# Recognizing a helical surface on a bacterial aldolase

A protein surface that mixes nonpolar and charged side chains poses a double problem. A binder must shield the nonpolar groups from water while leaving each nearby charge either solvated or suitably paired. The site considered here was of this kind, a largely helical patch where leucine, methionine, alanine and tyrosine lay among acidic and basic residues. It belonged to 2-dehydro-3-deoxyphosphogluconate aldolase/(4S)-4-hydroxy-2-oxoglutarate aldolase from Pseudomonadota.

Target sequence: MDKAVSLEAIRSSRIVAIIRENDPDIALNAAMACYESGITCIEVALTTPRGLHVIERLAKVANLTVGAGTVLDAQTAASAIHAGATFLLSPAVVPEMIRACSKYGVVSVPGAFTATETLSALEAGADIVKIFPAKTGGPDYIASLAAPFPQAVFMPSGGVSSENLDQWFVRGVIAVGVGGYLTADAASGDYAAVSEKARRLVAAAHTLKLGPAR

Starting 68-residue minibinder: SARRAMERAFRELRRVYRRNERVVRAKGHGGVFEVYEELYRSASPASYAFLARQARRLARRNRRALRQ

The predicted pose of the binder on its target:
């Protein structure tokens, strides 16, 4: 696998849809609602029952970059990579996940919040640092955190919506993770609502691609 | 009914897929069909209308792709 391809897919998308459901069919429906609405990067949280099966199915979808979330150890990392995930995320710094990603040419996205955790992720060789929960500090916190780490690349997650998407793209942020805002209605089977929110996110991201750099 | 609309949409989608299977797979659309077939088999009332719409859109997309 070539992590440069997956990394560019994430940067180009600006949006990673986070799918965390209690049913694999709900997860697949929500993922397809996002994909058909223009989202090209999808993270399947492995708290999802049969999440590896969901990843396997989505990995066969053309022009879709699929990742696994909530990867807590090397064995789970290897299983997700085998299922076709090309980026892996953890809620915390998990060095064995990061090493597995490095070995297989897969993008690693460990979670961090503090400067110490960010440094730990970088020391372990992280490709992207997920800032979670992002809403606690807001975009200004991320800008402050990025200043001493000019080499770091960030992805805020938690509290992102179509209304605030542009605010999150401070220096060093290449993409955002979007979960609850996007998929809240999937559990009740309202996939049309998921599609509508996905379209709003994609439209907001297109503004970023055409707007001024900062 | 929403179930019947979904069933009709998937009959049409399958017909388009079978008629044009080689071209559909060459354009990378085979994986999308496989996902939707799985979702059809497990469909519940909450998803009938959504799946009907998606199947109709996909059938139209594939018909247009074959004219190119």

All structures and outcomes described here came from computational prediction, and real binding may differ.

In the starting model, the binder's second helix laid V32, V35, Y36 and L39 against a patch that included target L28, M32, Y35 and V61. The third helix placed S47 and F50 against target Y191, while its R61 formed a salt bridge with target E36. Each step altered the template, meaning the best design up to that point.

## Step 1: L to F at position 39 and Q to R at position 54

Binder L39, in the second helix, rested against target L28 and N29, while Q54, in the third, only grazed target E36. Placed together in the template, phenylalanine and arginine seemed strongly unfavorable to predicted binding.

No reliable binding arrangement emerged, and the template was kept. The rigid ring may have fitted poorly in leucine's space, but its effect could not be separated from that of the added charge.

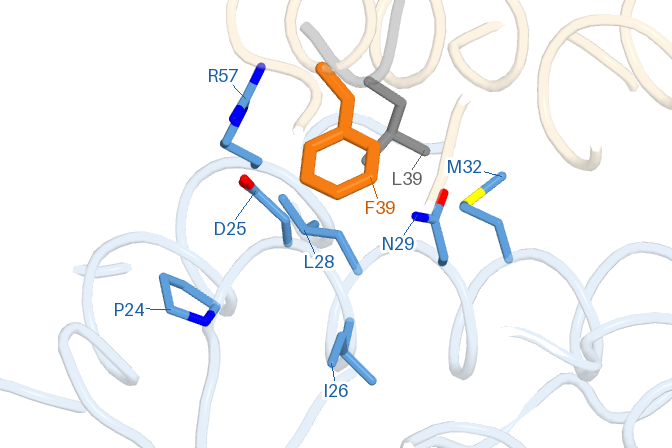
L to F at binder position 39, with the old side chain in gray, the new one in orange, and target residues including L28, N29 and M32 in blue. Only one of the repeated predictions is pictured each time, with dashes for its possible hydrogen bonds; a bond that most other predictions lack is treated as absent in the text.

## Step 2: Y to I at position 36

Y36, in the binder's second helix, lay against target M32 and hydrogen-bonded to target E36. Owing to its replacement by isoleucine, the modelled interaction was severely undermined.

The variant could not be placed with confidence and was discarded. Isoleucine has neither a flat aromatic face nor a hydroxyl, so it probably gave up both the fit to methionine and the bond to glutamate.

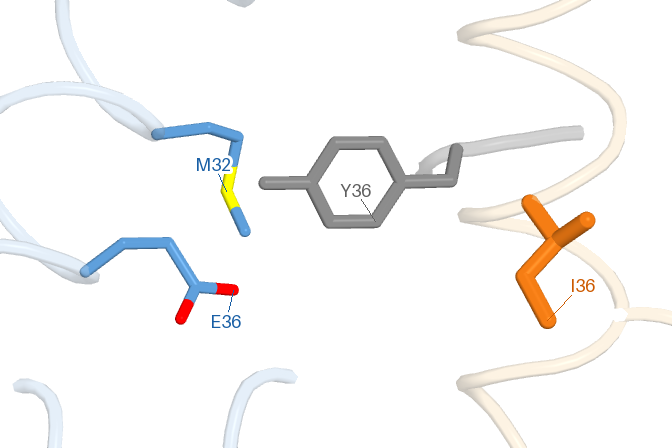
Y to I at position 36, overlaid on the template's pose beside target M32 and E36.

## Step 3: V to I at position 35 and Q to Y at position 54

Binder V35, in the second helix, nestled against target M32 and R57, whereas Q54 made only its glancing contact with target E36. After both replacements, the predicted interface was much less stable.

The variant had no convincing pose and was dropped. One extra carbon at position 35 may have crowded a close fit, although the bulky tyrosine could equally have been responsible.

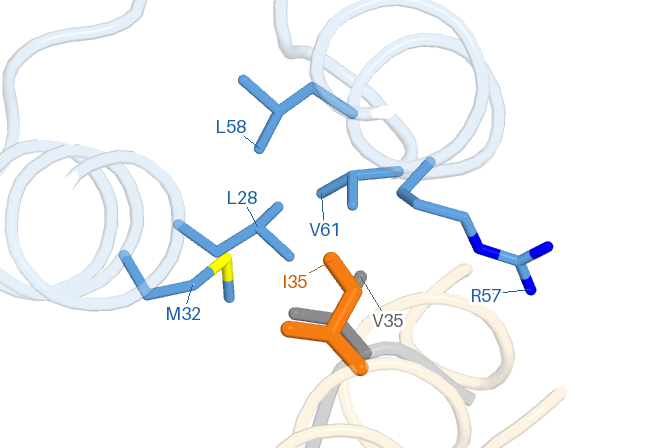
V to I at position 35, with target L28, M32, R57, L58 and V61.

## Step 4: R to Y at position 57

The binder's own R57, in the third helix, lightly brushed target E36. Its replacement by tyrosine registered a steep fall in predicted affinity.

The binding geometry became uncertain, and arginine stayed. Charges attract without close packing, so the arginine may have contributed more near this glutamate than its slight contact suggested.

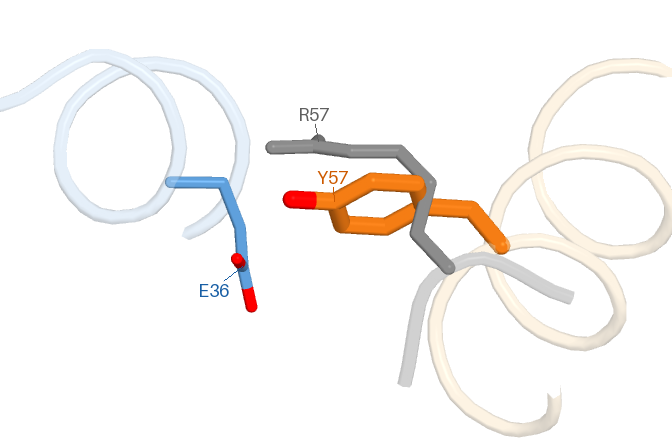
R to Y at binder position 57, with target E36.

## Step 5: E to D at position 38 and L to T at position 51

Binder E38, in the second helix, formed a salt bridge with target R57 and a hydrogen bond with target H53, despite lying near the like charge of target D25. Binder L51, in the third helix, scarcely reached target N29. Within the binder, the two changes greatly decreased the expected affinity for the target.

No dependable pose remained, and neither was retained. The shorter aspartate may have fallen short of glutamate's partners, while threonine, a poorer helix former than leucine, may have added a separate cost.

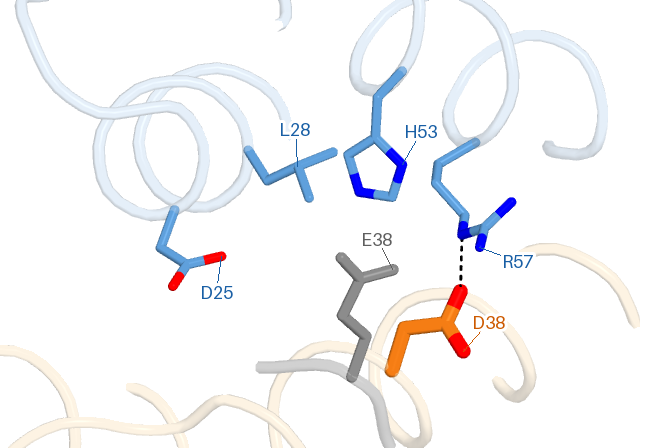
E to D at position 38, with target D25, L28, H53 and R57.

## Step 6: Y to R at position 36 and E to D at position 38

Binder Y36 contacted target M32 and E36, and binder E38 engaged target H53 and R57. Introducing arginine and aspartate in their places appeared highly unfavorable to modelled binding.

This pair also left the complex poorly defined and was set aside. Arginine could in principle have paired with target E36, but any such benefit apparently failed to offset the lost ring, the shortened acid, or both.

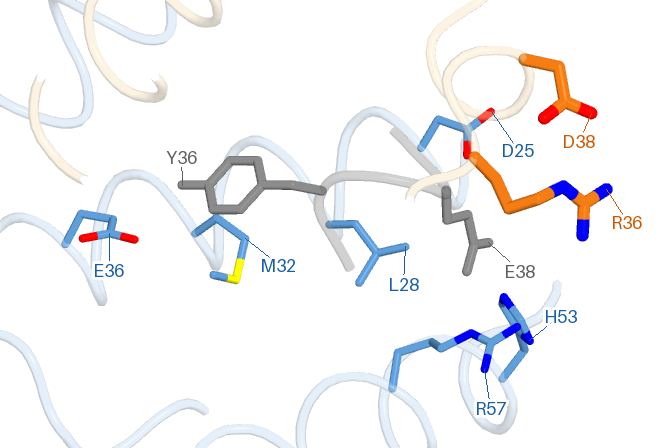
Y to R at position 36 and E to D at position 38, overlaid on the template's pose near target M32, E36, H53 and R57.

## Step 7: F to V at position 50

F50, in the binder's third helix, covered target A33 and Y191. As a result of the change to valine, the predicted interaction was badly weakened.

The variant found no trustworthy placement, so phenylalanine remained. Valine was probably too short to span two target residues that the aromatic ring had reached together.

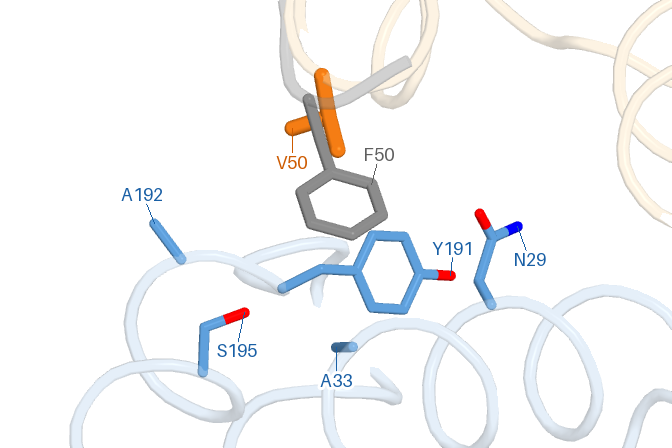
F to V at position 50, with target N29, A33, Y191, A192 and S195.

## Step 8: S to T at position 44

Binder S44 sat in the loop between the second and third helices and had no persistent contact with the target. With threonine there, the modelled interface was plausibly more stable, and the variant became the template.

T44 made no persistent contact either, so the contacts did not explain the gain. Its branched side chain may have restricted the loop joining the two binding helices.

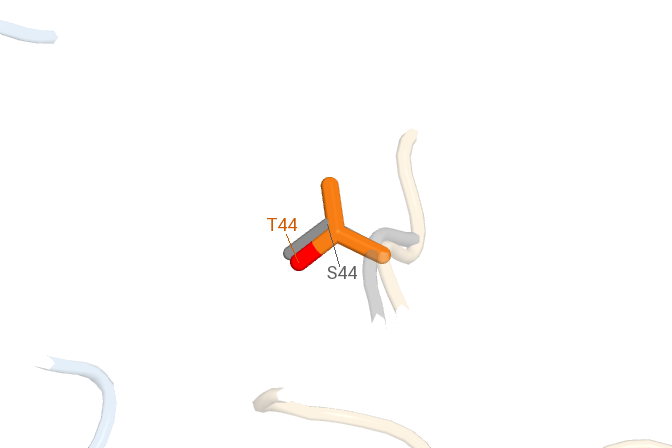
S to T at position 44, with no target residue near enough to be drawn.

## Step 9: S to A at position 47

Binder S47, early in the third helix, leaned on target Y191. The verdict on alanine was a sharp drop in computed affinity.

No pose could be assigned with confidence, and serine was kept. Because alanine differs only in lacking the hydroxyl, that group probably mattered, whether for the fit against tyrosine or for the local shape of the binder.

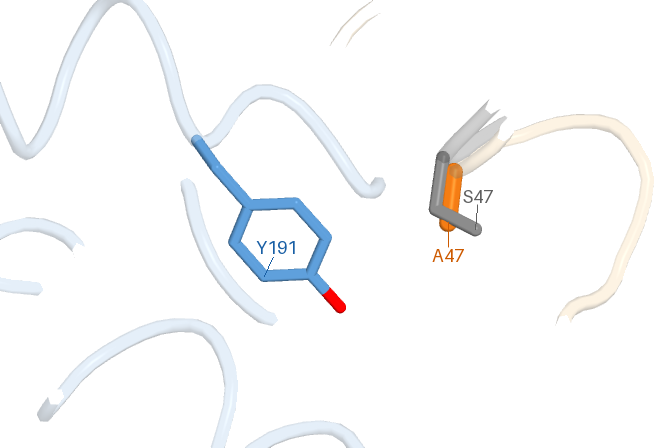
S to A at position 47, with target Y191.

## Step 10: F to Y at position 33 and N to L at position 62

Neither F33, in the binder's second helix, nor N62, in its third, touched the target consistently. Changing them to tyrosine and leucine greatly lowered the binder's predicted affinity, and the template stood.

The new residues also lacked steady target contacts. An indirect effect on the binder's fold was possible, but the contacts offered no explanation.

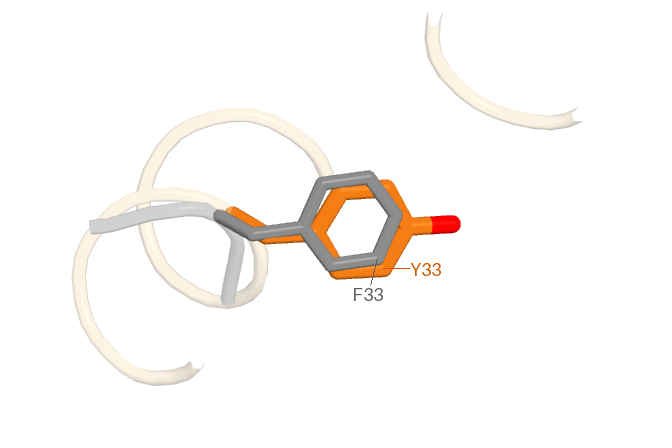
F to Y at position 33, with no target residue within drawing range.

## Step 11: F to Y at position 33

Binder F33, which had no lasting target partner, was next replaced by tyrosine alone. In this template, the single replacement seemed very unfavorable to predicted binding.

The variant lacked a credible pose and was not kept. The added hydroxyl was thus enough to cause a large loss without the change at position 62, perhaps by disturbing how the binder's helices packed in this sequence.

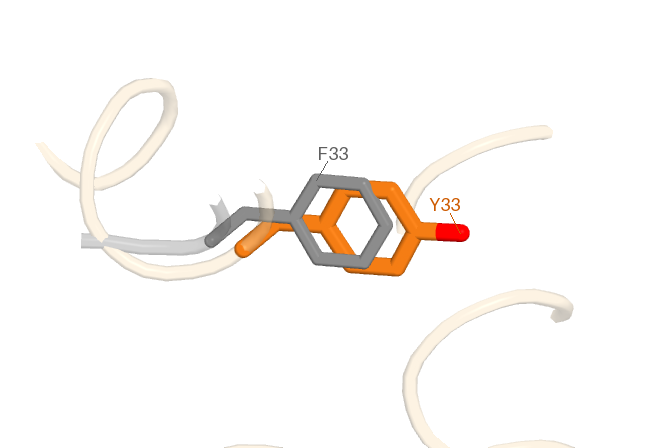
F to Y at position 33, overlaid on the template's pose, with no target residue close enough to show.

## Step 12: F to Y at position 33 and F to W at position 50

Binder F33 had no regular target contact, whereas F50 rested on target A33 and Y191. Through the paired replacement, the predicted interaction was reinforced, and both residues entered the template.

Y33 still had no steady partner. W50 kept the contacts with target A33 and Y191, extended to A192 and S195, and hydrogen-bonded to N29. Binder L39 also gained contact with target D25.

Only tryptophan distinguished this variant from the preceding one, so it accounted for the recovery, probably through its broader ring and its NH donor. Whether Y33 now helped or was merely tolerated remained unknown, since W50 was never tried without it.

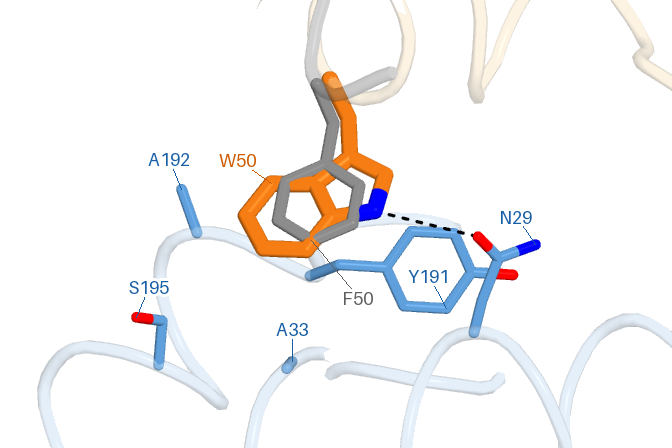
F to W at position 50, with target N29, A33, Y191, A192 and S195.

## Step 13: V to L at position 24

V24 lay in the binder's first helix, without sustained target contact. After its replacement by leucine, the computed interface was plausibly more stable, and the change was carried forward.

L24 did not engage the target either, but contacts shifted elsewhere. Binder E38 settled against target L28, binder S42 against target D25, and binder S47 once more against target Y191, while W50 lost its hydrogen bond to target N29. Leucine favors helices more than valine does and may have adjusted the scaffold behind the binding face. The tryptophan's hydrogen bond appeared dispensable.

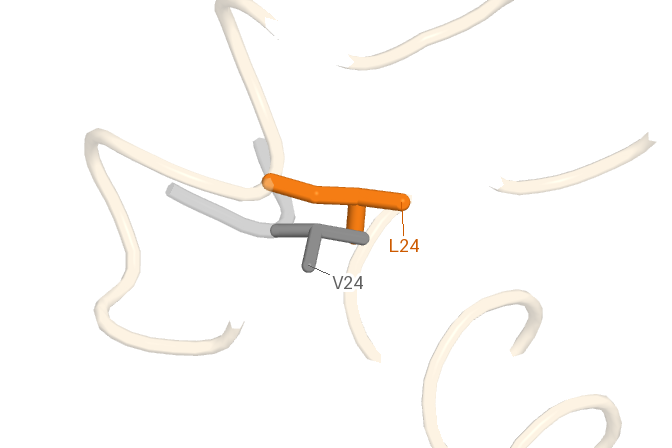
V to L at position 24, with no target residue near enough to appear.

## Step 14: R to E at position 41 and W to Y at position 50

Binder R41, in the second helix, sat near the like charge of target R57, and W50 covered target N29, A33, Y191 and A192. With glutamate and tyrosine installed, predicted affinity registered as roughly level, and the template was unchanged.

E41 removed the clash of charges but found no steady partner, and Y50 held only target Y191 and A192. Binder L39 gained contact with target M32. Meanwhile, binder S42 lost its hydrogen bond to target D25, and binder R57 lost the packing and salt bridge it had by then formed with target E36. Gains and losses may have cancelled, or each replacement may have mattered little.

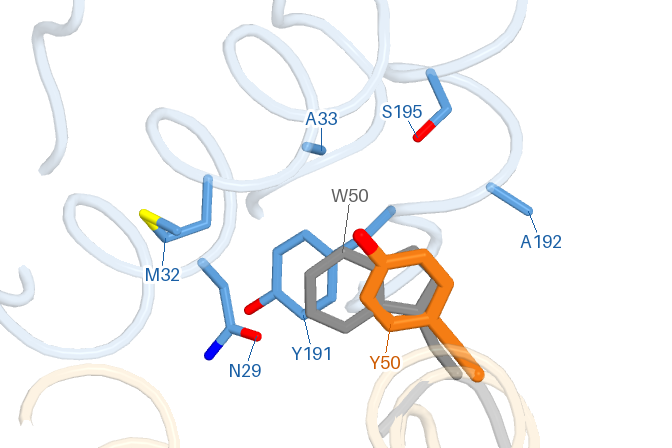
W to Y at position 50, with target N29, M32, A33, Y191, A192 and S195.

## Step 15: L to I at position 39 and L to G at position 51

Binder L39 pressed against target L28 and N29, and binder L51 just skimmed N29. Together, isoleucine and glycine sharply reduced the binder's expected affinity and were not adopted.

I39 kept the same partners, but the binder appeared to shift. Its G30 formed a backbone hydrogen bond with target A62 and its E38 packed against target R57, while its V32, S42 and S47 lost their packing against target V61, D25 and Y191, respectively. Glycine may have loosened the third helix, or isoleucine's different branching may have reseated the second.

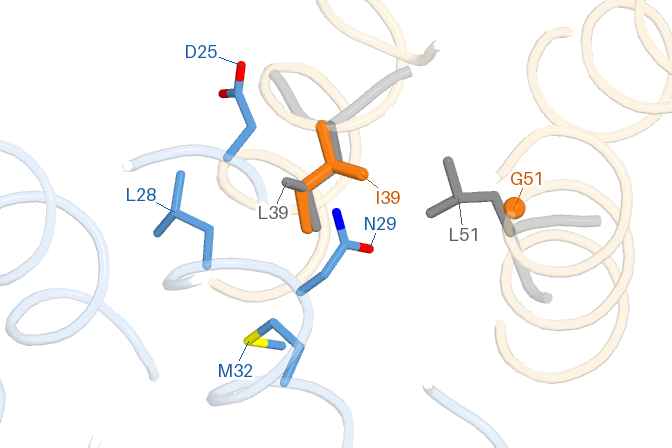
L to I at position 39 and L to G at position 51, with target D25, L28, N29 and M32.

## Step 16: S to I at position 47

Binder S47 lay against target Y191. Isoleucine, placed at this position in the template, seemed strongly unfavorable to computed binding.

No well-defined complex resulted, and serine stayed. Since both a smaller and a larger nonpolar residue had fared poorly, the position probably favored serine's combination of compactness and polarity.

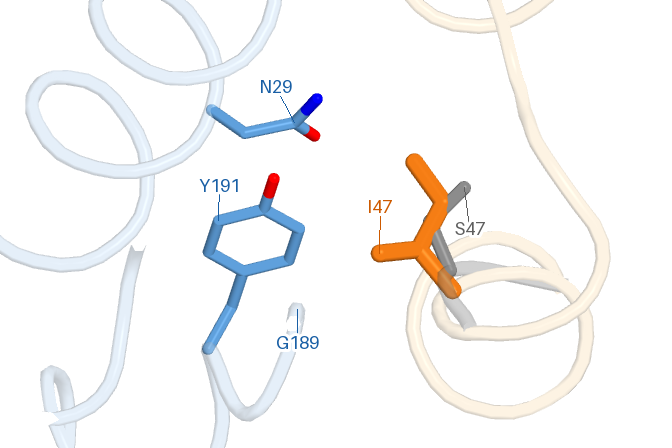
S to I at position 47, overlaid on the template's pose beside target N29, G189 and Y191.

## The resulting design

The best design was the template from step 13, which was predicted to bind far better than the start. It carried V to L at position 24, F to Y at position 33, S to T at position 44 and F to W at position 50.

Final sequence: SARRAMERAFRELRRVYRRNERVLRAKGHGGVYEVYEELYRSATPASYAWLARQARRLARRNRRALRQ

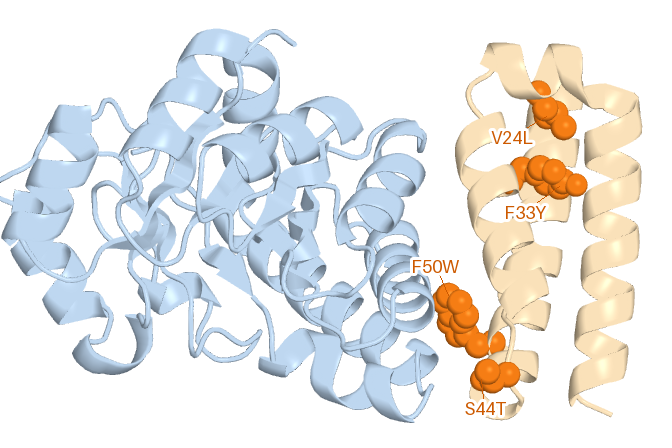
The whole final complex, with the target in pale blue, the binder in pale orange, and side chains that differ from the start as orange spheres.

## What the predictions favored at this site

Along the binder's second helix, the predictions favored valines at positions 32 and 35 and leucine at 39 against the patch around target L28, M32 and V61. They also favored tyrosine at 36, which combined packing on target M32 with a hydrogen bond to target E36. The surrounding polar groups were met by a full-length glutamate at 38 for target H53 and R57, serine at 42 for target D25, and arginines at 57 and 61 for target E36.

Against target Y191, the preference was for a small polar serine at binder position 47 and a large aromatic residue at 50. Tryptophan gave the broadest coverage, and tyrosine was comparable when accompanied by glutamate at 41. Away from the interface, leucine at 24 and threonine at 44 each improved predicted binding.

The predictions argued against a small side chain at 50, nonpolar replacements at 47, isoleucine at 36, tyrosine at 57, and tyrosine at 33 while position 50 held phenylalanine. Reshaping positions 35 or 39, shortening 38, shrinking 51 and enlarging 54 were also suspect, although each was tested only alongside another replacement.